The target was an NAD-dependent epimerase/dehydratase from Alteromonadales.

Target sequence: MKLLITGGTGFIGRALIARLAPSHDITVLTRNPERALAILGGGIVPLRSLATLTNLDAFDGVINLAGEPIADGRWTTQRKREICDSRWQLTESLVRLHQAGSNPPSVWINASAIGIYGPRDATPVDEQTPIAAMGFAEQVCERWEAIARRVADQTRQCVVRIGLVMHPDGGALKKMLPAFRLGLGGPLGDGQQMMSWIHLQDLVSMLCYLLEHDHCRGVFNGTAPHPVNNKAFSQALGQALGRPAFLPAPAPVLRLALGEMSNLLLTGQAVLPNAAEAAGFQFEYPKLEGALAAMFSRA

Starting minibinder sequence: MSFQEVLEKLMELFEKLNEDDDDDDDDDDSDDDEELVDEFAEEVDFSEFSISQLQIINLLFIMNGYNPDFPKAVLIKLFS

In silico complex, binder last:
């Protein structure tokens, strides 16, 4: 397939392109073509701007992963604008190019996030759970999905609500590792908030599955089937590293230091991948302990 | 080693970790970071410190991960 990928130099995007490049012709939207080639190799074609395109008719598929990180610093007015614009404006531009053509892509995968479900207790939610977007993170994702959905009448679309993607090289796990490697890690607050994680390779396999299977359309939770609370996550990570993990980080201090963004750490939701499983997707790492063991290896 | 000396070494560690982030990507290669953390661990004996002191170190790591400018500014002011 000829694929247009946004966010291809990011944490998820690098791993996805490594999987797809042997079998597909990949064009990567990037502000820095030379850096993209250095990171991704010569098997991709960098595209500096969408402005050189009049439509998407040259592409068989779109994979839209781009967005500014939501967990990098306090949520100032400017930072919130960057988080929104990097998702909403880019996706709007892609939708306009789709609508301007006469031979649209056959498949469109659009990222979203489980933050759309908002803060919840341990009661499981799935893709059928109603959305009431009351906070900033929920509203970012709700509008992002609404913009992307405008192509769904003409193109098979999958929206993937991505969980906490786990790999040592990025995401939340990379941020946790320095303290946990030293044996200084522990739960955040009381540790009762649910973490709906997924191994990076399972997310990549799910994205490939959705790309390749014509029966897959609609909303998919990109999460492993066994979410855990933050206390259990901390214990499992400590065990995988052979280190103690019982030094809690007090919630009031996190709220003072991180402001509104602290809600990403101190709240959560138990999200199940019911749509992906019903579509026939099978996880390599369904349980946390096995996922972490594969990352940090043997005794 | 005193707790103040540990905080000085922690400031040095954060500067090295944040140099990697200056490559325009917040999700850089963790292999370099692992080596830096290992070097820090070899220099510090955490058994000498109270639970409260260890929790402060954990909090500084969390802050560095999510808002690296914040703990850098605090530590610089403490030693200026």
């Amino acid at each position: 397939m000829k694929l247009l990928i946004t966010g291809g130099t990011g944490f998820i995007g690098r791993a996805l392109i490594a999987r797809l490049a042997p079998s597909h012709d990949i064009t990567v939207l990037t502000r820095n073509p030379e850096r993209a080639l250095a990171i991704l190799g010569g098997g991709i074609v960098p595209l500096r701007s969408l402005a050189t395109l009049t439509n998407l008719d040259a592409f068989d598929g779109v994979i839209n992963l781009a967005g500014e990180p939501i967990a990098d610093g306090r949520w100032t007015t400017q930072r919130k604008r960057e988080i929104c614009d990097s998702r909403w404006q880019l996706t709007e531009s892609l939708v306009r190019l789709h609508q301007a053509g006469s031979n649209p892509p056959s498949v469109w995968i659009n990222a979203s996030a489980i933050g759309i479900y908002g803060p919840r207790d341990a009661t499981p939610v799935d893709e059928q759970t109603p959305i009431a977007a009351m906070g900033f993170a929920e509203q970012v994702c709700e509008r992002w999905e609404a913009i992307a959905r405008r192509v769904a009448d003409q193109t098979r679309q999958c929206v993937v609500r991505i969980g906490l993607v786990m790999h040592p090289d990025g995401g939340a796990l990379k941020k946790m590792l320095p303290a946990f490697r030293l044996g200084l890690g522990g739960p955040l607050g009381d540790g009762q908030q649910m973490m709906s994680w997924i191994h990076l390779q399972d997310l990549v396999s799910m994205l490939c599955y959705l790309l390749e299977h014509d029966h897959c359309r609609g909303v998919f939770n990109g999460t492993a089937p066994h979410p855990v609370n933050n206390k259990a996550f901390s214990q499992a990570l400590g065990q995988a590293l052979g280190r103690p993990a019982f030094l809690p980080a007090p919630a009031p201090v996190l709220r003072l230091a991180l402001g509104e963004m602290s809600n990403l750490l101190l709240t959560g939701q138990a999200v199940l991948p019911n749509a992906a499983e019903a579509a026939g997707f099978q996880f390599e790492y369904p349980k946390l302990e096995g996922a972490l063991a594969a990352m940090f290896s043997r005794a | 080693m005193s707790f103040q000396e540990v905080l000085e070494k922690l400031m040095e560690l954060f500067e090295k970790l944040n140099e990697d982030d200056d490559d325009d990507d917040d999700d850089d290669d963790s292999d370099d970071d692992e080596e830096l953390v290992d070097e820090f661990a070899e220099e510090v004996d955490f058994s000498e410190f109270s639970i409260s002191q260890l929790q402060i170190i954990n909090l500084l790591f969390i802050m560095n991960g999510y808002n690296p400018d914040f703990p850098k500014a605090v530590l610089i002011k403490l030693f200026s």

All structures and binding outcomes here were computational predictions, and none was measured in an experiment.

The first variant made two changes to the starting binder, Q55W and N67Y. Q55, in helix 3, had rested against target L247 and hydrogen-bonded to the P248 backbone, while loop residue N67 had touched target G73. The pair was predicted to impair binding severely. No reliable complex emerged. Losing the glutamine's hydrogen bond or crowding the interface with aromatic rings could have been responsible.

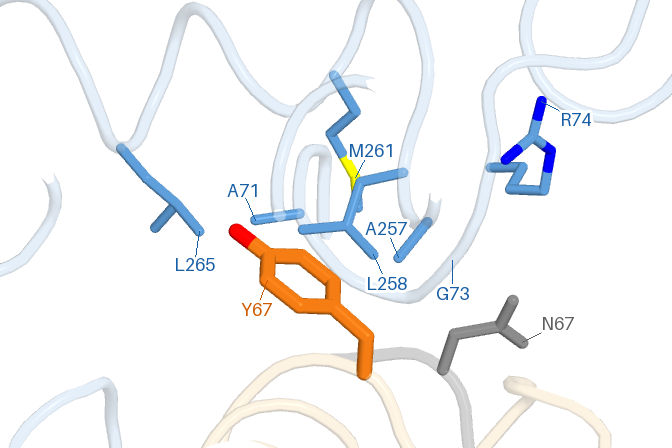
N67Y near target G73, R74 and A257, with the old side chain gray, the new one orange and target residues blue. The close-ups each come from a single predicted structure, whose polar contacts are dashed; some don't hold up in repeat predictions, and the text doesn't count them.

A41Y replaced a helix 2 alanine that had only grazed target L182. It was predicted to impair binding greatly, and the binder could not be placed with confidence. There was probably too little room for a tyrosine.

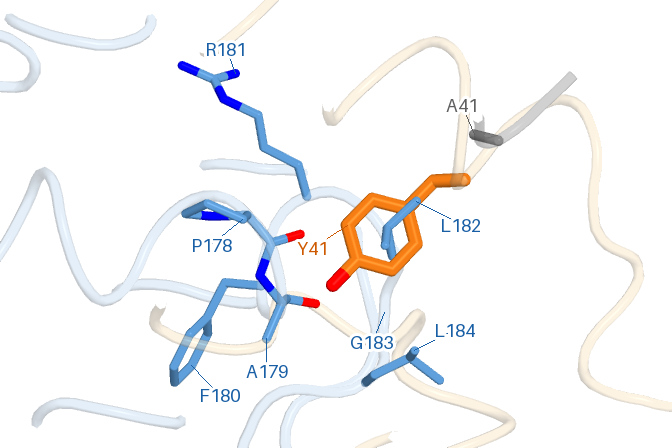
A41Y laid onto the earlier design's pose, near target R181, L182 and L184.

Next came D27K, in a binder loop, with L54Y, in helix 3. The D27 backbone had hydrogen-bonded to target R14, and L54 had leaned on target L184. Together they were predicted to impair binding sharply, leaving no dependable pose. The arginine may have repelled the lysine, or tyrosine may have fitted the leucine's site poorly.

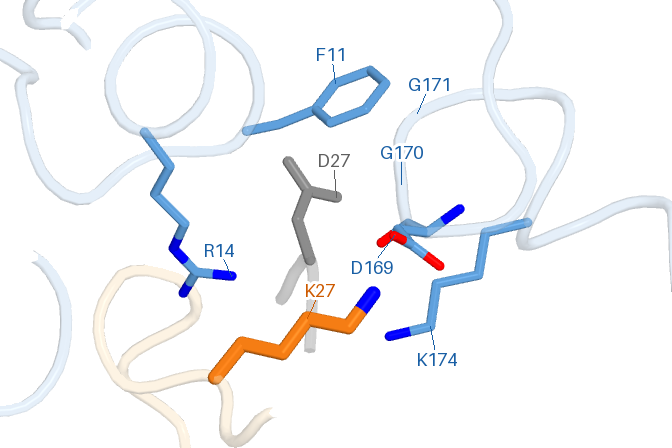
D27K overlaid on the earlier pose, with target R14, D169 and K174.

D33F changed a helix 2 aspartate that had brushed target K174. Predicted binding stayed about the same, and the change was not kept. The phenylalanine met target P178 while binder I62 lost contact with target L188, so the gain and loss may have cancelled.

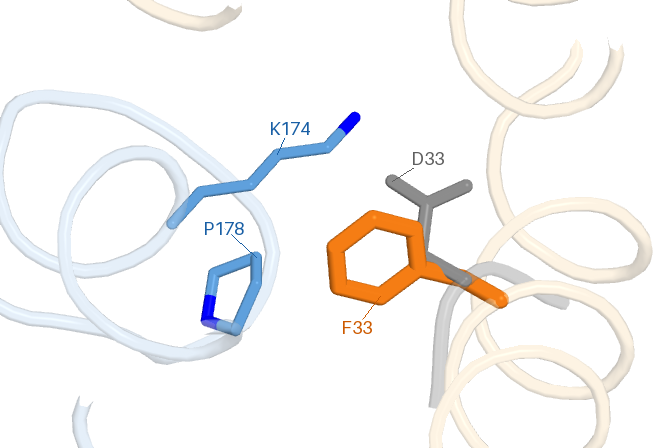
D33F beside target K174 and P178.

N58D altered a helix 3 asparagine that had lain against target L184 and hydrogen-bonded to the backbones of L184 and L247. This was predicted to impair binding heavily, with no trustworthy placement of the binder. Aspartate has nearly the same shape, but its charged side chain cannot donate hydrogen bonds, which suggested that the amide itself mattered.

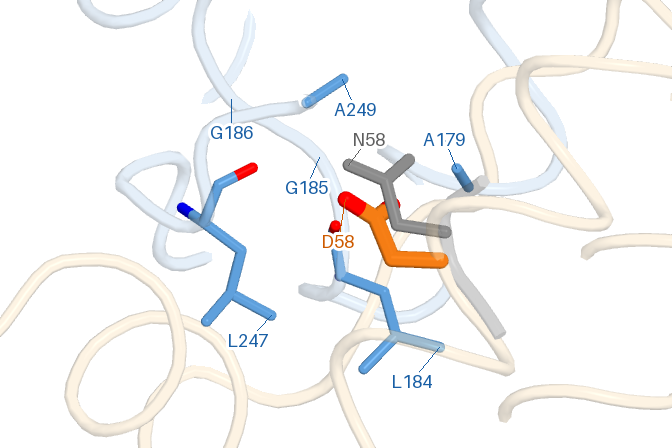
N58D superimposed on the earlier pose, among target L184, G185 and L247.

Another variant combined N58Y, at that same backbone-bonding position, with D26E, at a binder loop residue lacking any consistent target contact. The combination was predicted to impair binding severely. No convincing complex formed. The likelier cause was replacing the compact amide with a large ring, though D26E was not tested alone.

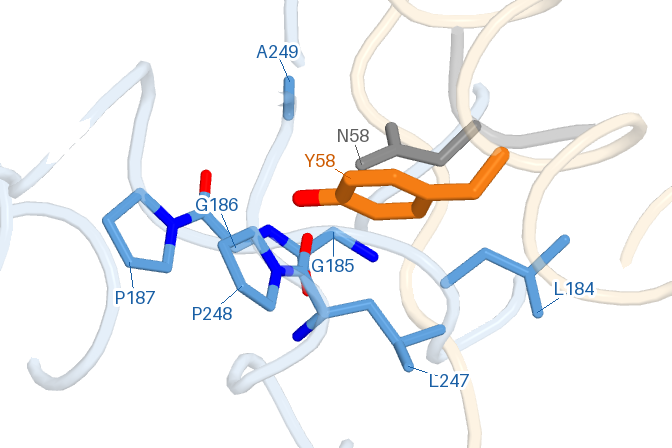
N58Y laid onto the earlier pose, near target L184, G186 and L247.

I51L and I62W both lay in helix 3, where I51 had skimmed target L247 and I62 had sat against target L188. They were predicted to impair binding by a wide margin, and the binder's position became uncertain. Tryptophan's bulk seemed a more plausible cause than the conservative leucine, but their effects were not separated.

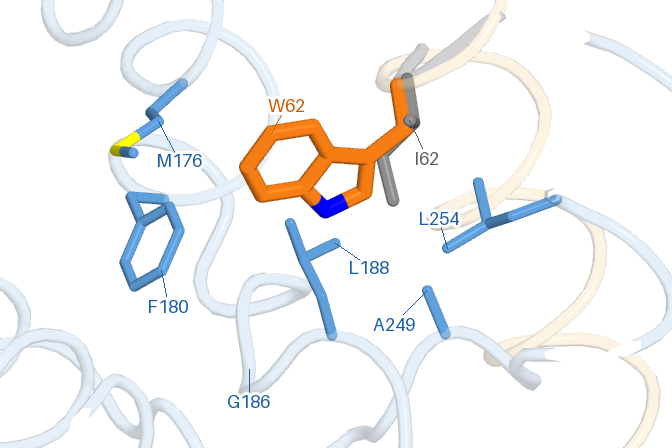
I62W among target M176, F180, L188 and L254.

D28E and I57L were then applied to the starting binder, still the best design so far. Loop residue D28 had lightly touched target D169 and K174, and I57, in helix 3, had contacted target L184. This variant was predicted to improve binding, and both changes were carried forward. E28 had no lasting target contact, while L57 stayed on L184. Nearby, binder L54 gained target L247 and binder F61 gained target L184. Leucine's different branching may have let the helix settle more closely, although a contribution from E28 could not be excluded.

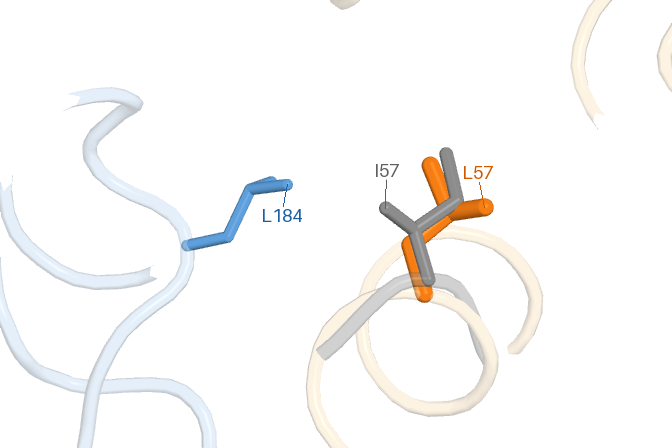
I57L next to target L184.

Y66N replaced a helix 3 tyrosine that had nestled among target A71, K175, L258, M261 and L265, with a hydrogen bond between its backbone and that of target G73. Binding was predicted to be essentially unchanged, so tyrosine stayed. Asparagine preserved the backbone bond and the contacts with L258 and M261. The ring's other contacts apparently added little.

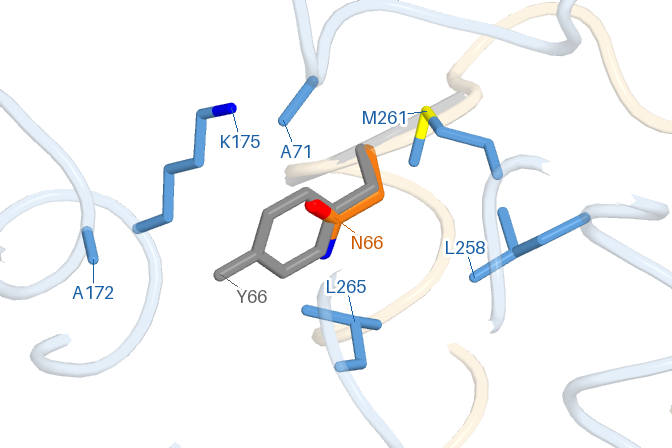
Y66N with target A71, K175, L258, M261 and L265.

L59V and I62V shortened two helix 3 side chains. L59 had spanned target A249, P250 and V253, and I62 had met target L188. The pair was predicted to improve binding and became part of the best design so far. V59 kept only A249, while V62 held L188 and added target L254. Binder Q55 also gained contact with target P248, and binder N58 with target G185. Smaller hydrophobic groups probably allowed a closer approach, though neither valine could be credited alone.

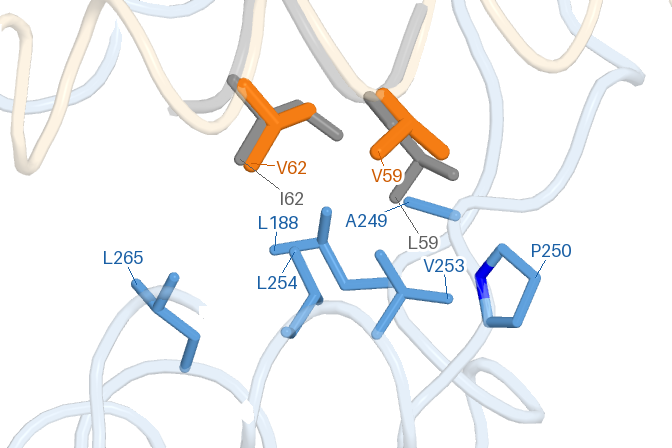
L59V and I62V facing target L188, A249, P250, V253 and L254.

N58L put leucine in place of the binder asparagine, which now touched target L184 and G185 and still bonded to the L184 and L247 backbones. It was predicted to impair binding drastically. No credible bound arrangement remained. Leucine is similar in size but has no polar group, so this result, like those for aspartate and tyrosine, pointed to a need for the amide's hydrogen bonding.

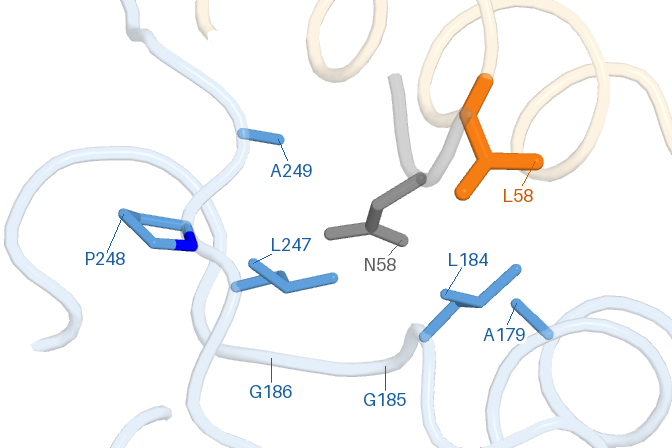
N58L amid target L184, G185, G186 and L247.

V59F and V62W placed aromatic rings in helix 3, where V59 had touched target A249 and V62 had touched target L188 and L254. The changes were predicted to impair binding strongly. F59 reached target V253 and A257, and W62 reached target M176 and L188, but binder Q55 and N58 lost their recently gained packing against target P248 and G185. The rings likely propped the helix away from the target's loops despite making contacts of their own.

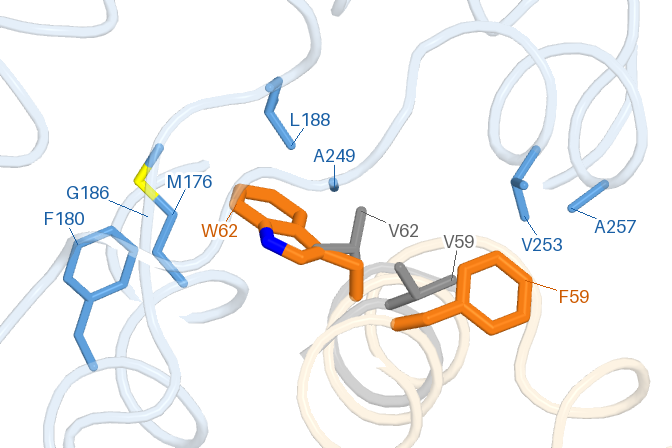
V59F and V62W with target M176, L188, V253 and A257.

D26W was paired with S30R. In the best design so far, loop residue D26 lay against target R14, and S30, in helix 2, hydrogen-bonded to target D169. Predicted binding hardly moved, and neither change was retained. W26 only brushed target I39, and R30 found no regular partner, suggesting that the original contacts had contributed little.

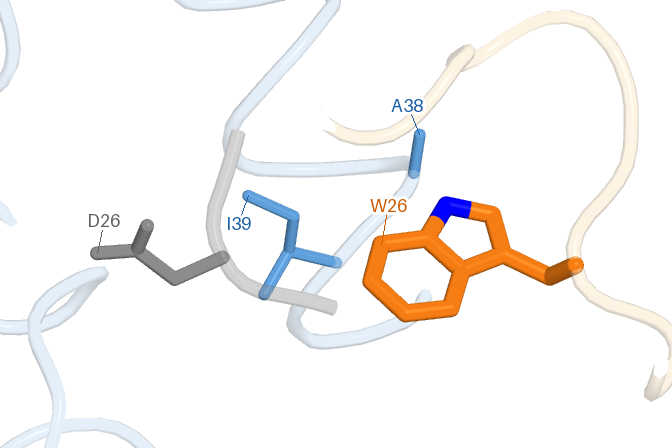
D26W near target A38 and I39, with the old binder laid onto the new pose.

L54A trimmed the helix 3 leucine that had bridged target L184 and L247. This single change was predicted to impair binding greatly. Alanine still touched L247 but no longer reached L184, and binder Q55 lost its packing against target P248. The leucine's length seemed necessary to cover the hydrophobic surface between the two target loops.

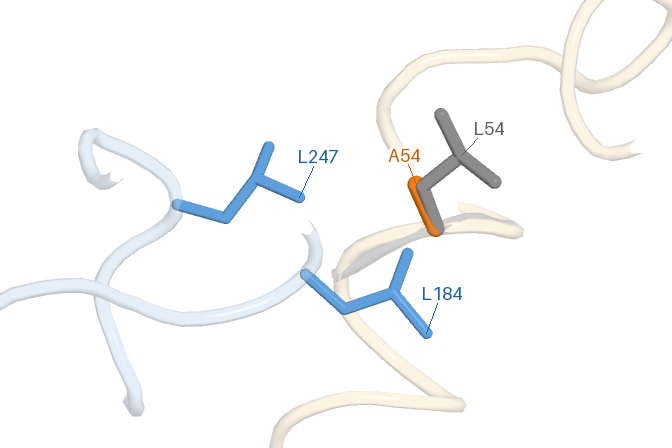
L54A beside target L184 and L247.

M63V exchanged a helix 3 methionine that had rested on target A257. It was predicted to improve binding and was kept. Valine maintained that contact, and binder F79, in helix 4, gained target P250 and V253, although binder Q55 lost its packing against target P248. The shorter side chain may have made room for helix 4 to approach.

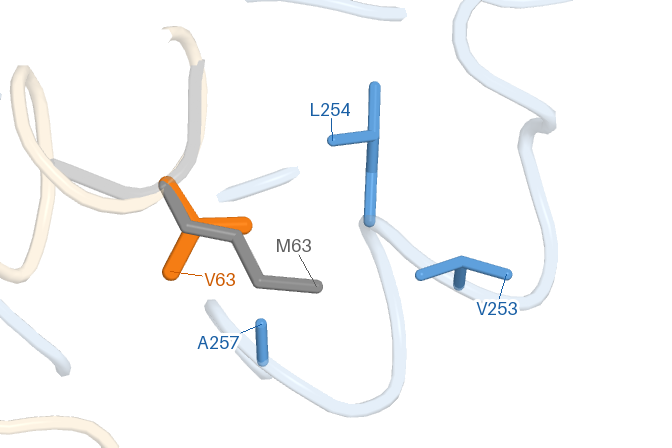
M63V near target V253, L254 and A257.

The best design overall carried D28E, I57L, L59V, I62V and M63V. Together these were predicted to improve binding greatly over the start, and the interface was modelled with confidence.

Final sequence: MSFQEVLEKLMELFEKLNEDDDDDDDDEDSDDDEELVDEFAEEVDFSEFSISQLQILNVLFVVNGYNPDFPKAVLIKLFS

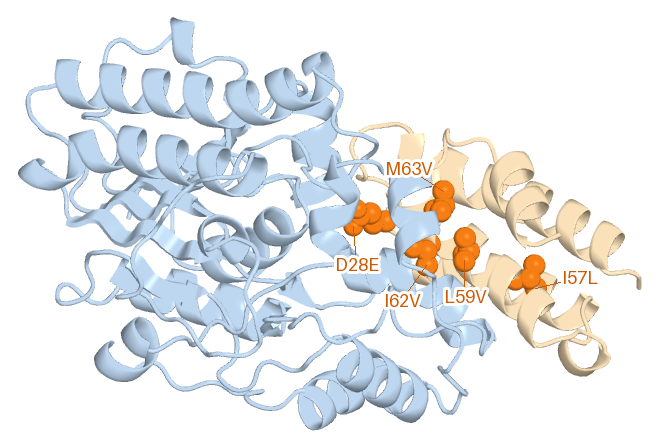
The whole final complex, with the target pale blue, the binder pale orange and side chains that differ from the start as orange spheres.

The predictions favored a binder helix seated closely against the target loops at L184–L188 and L247–P250. The clearest requirements were asparagine at binder position 58, for hydrogen bonding to the target backbone, and a leucine-sized hydrophobic group at 54. The best combination also had leucine at 57, compact valines at 59, 62 and 63, and Q55 bonded to the target P248 backbone. Binder V37, F40, F46 and F61 covered the target's hydrophobic patch around P178, L182 and L184, and binder F79 covered P250 and V253, though none of these was varied.

Binder positions 26, 30, 33 and 66 tolerated substantial changes without predicted gain. The predictions argued against replacing N58, shrinking L54 to alanine or putting tyrosine at 41. Aromatic rings at 54, 55, 59, 62 and 67 also looked best avoided, although that evidence came only from paired changes.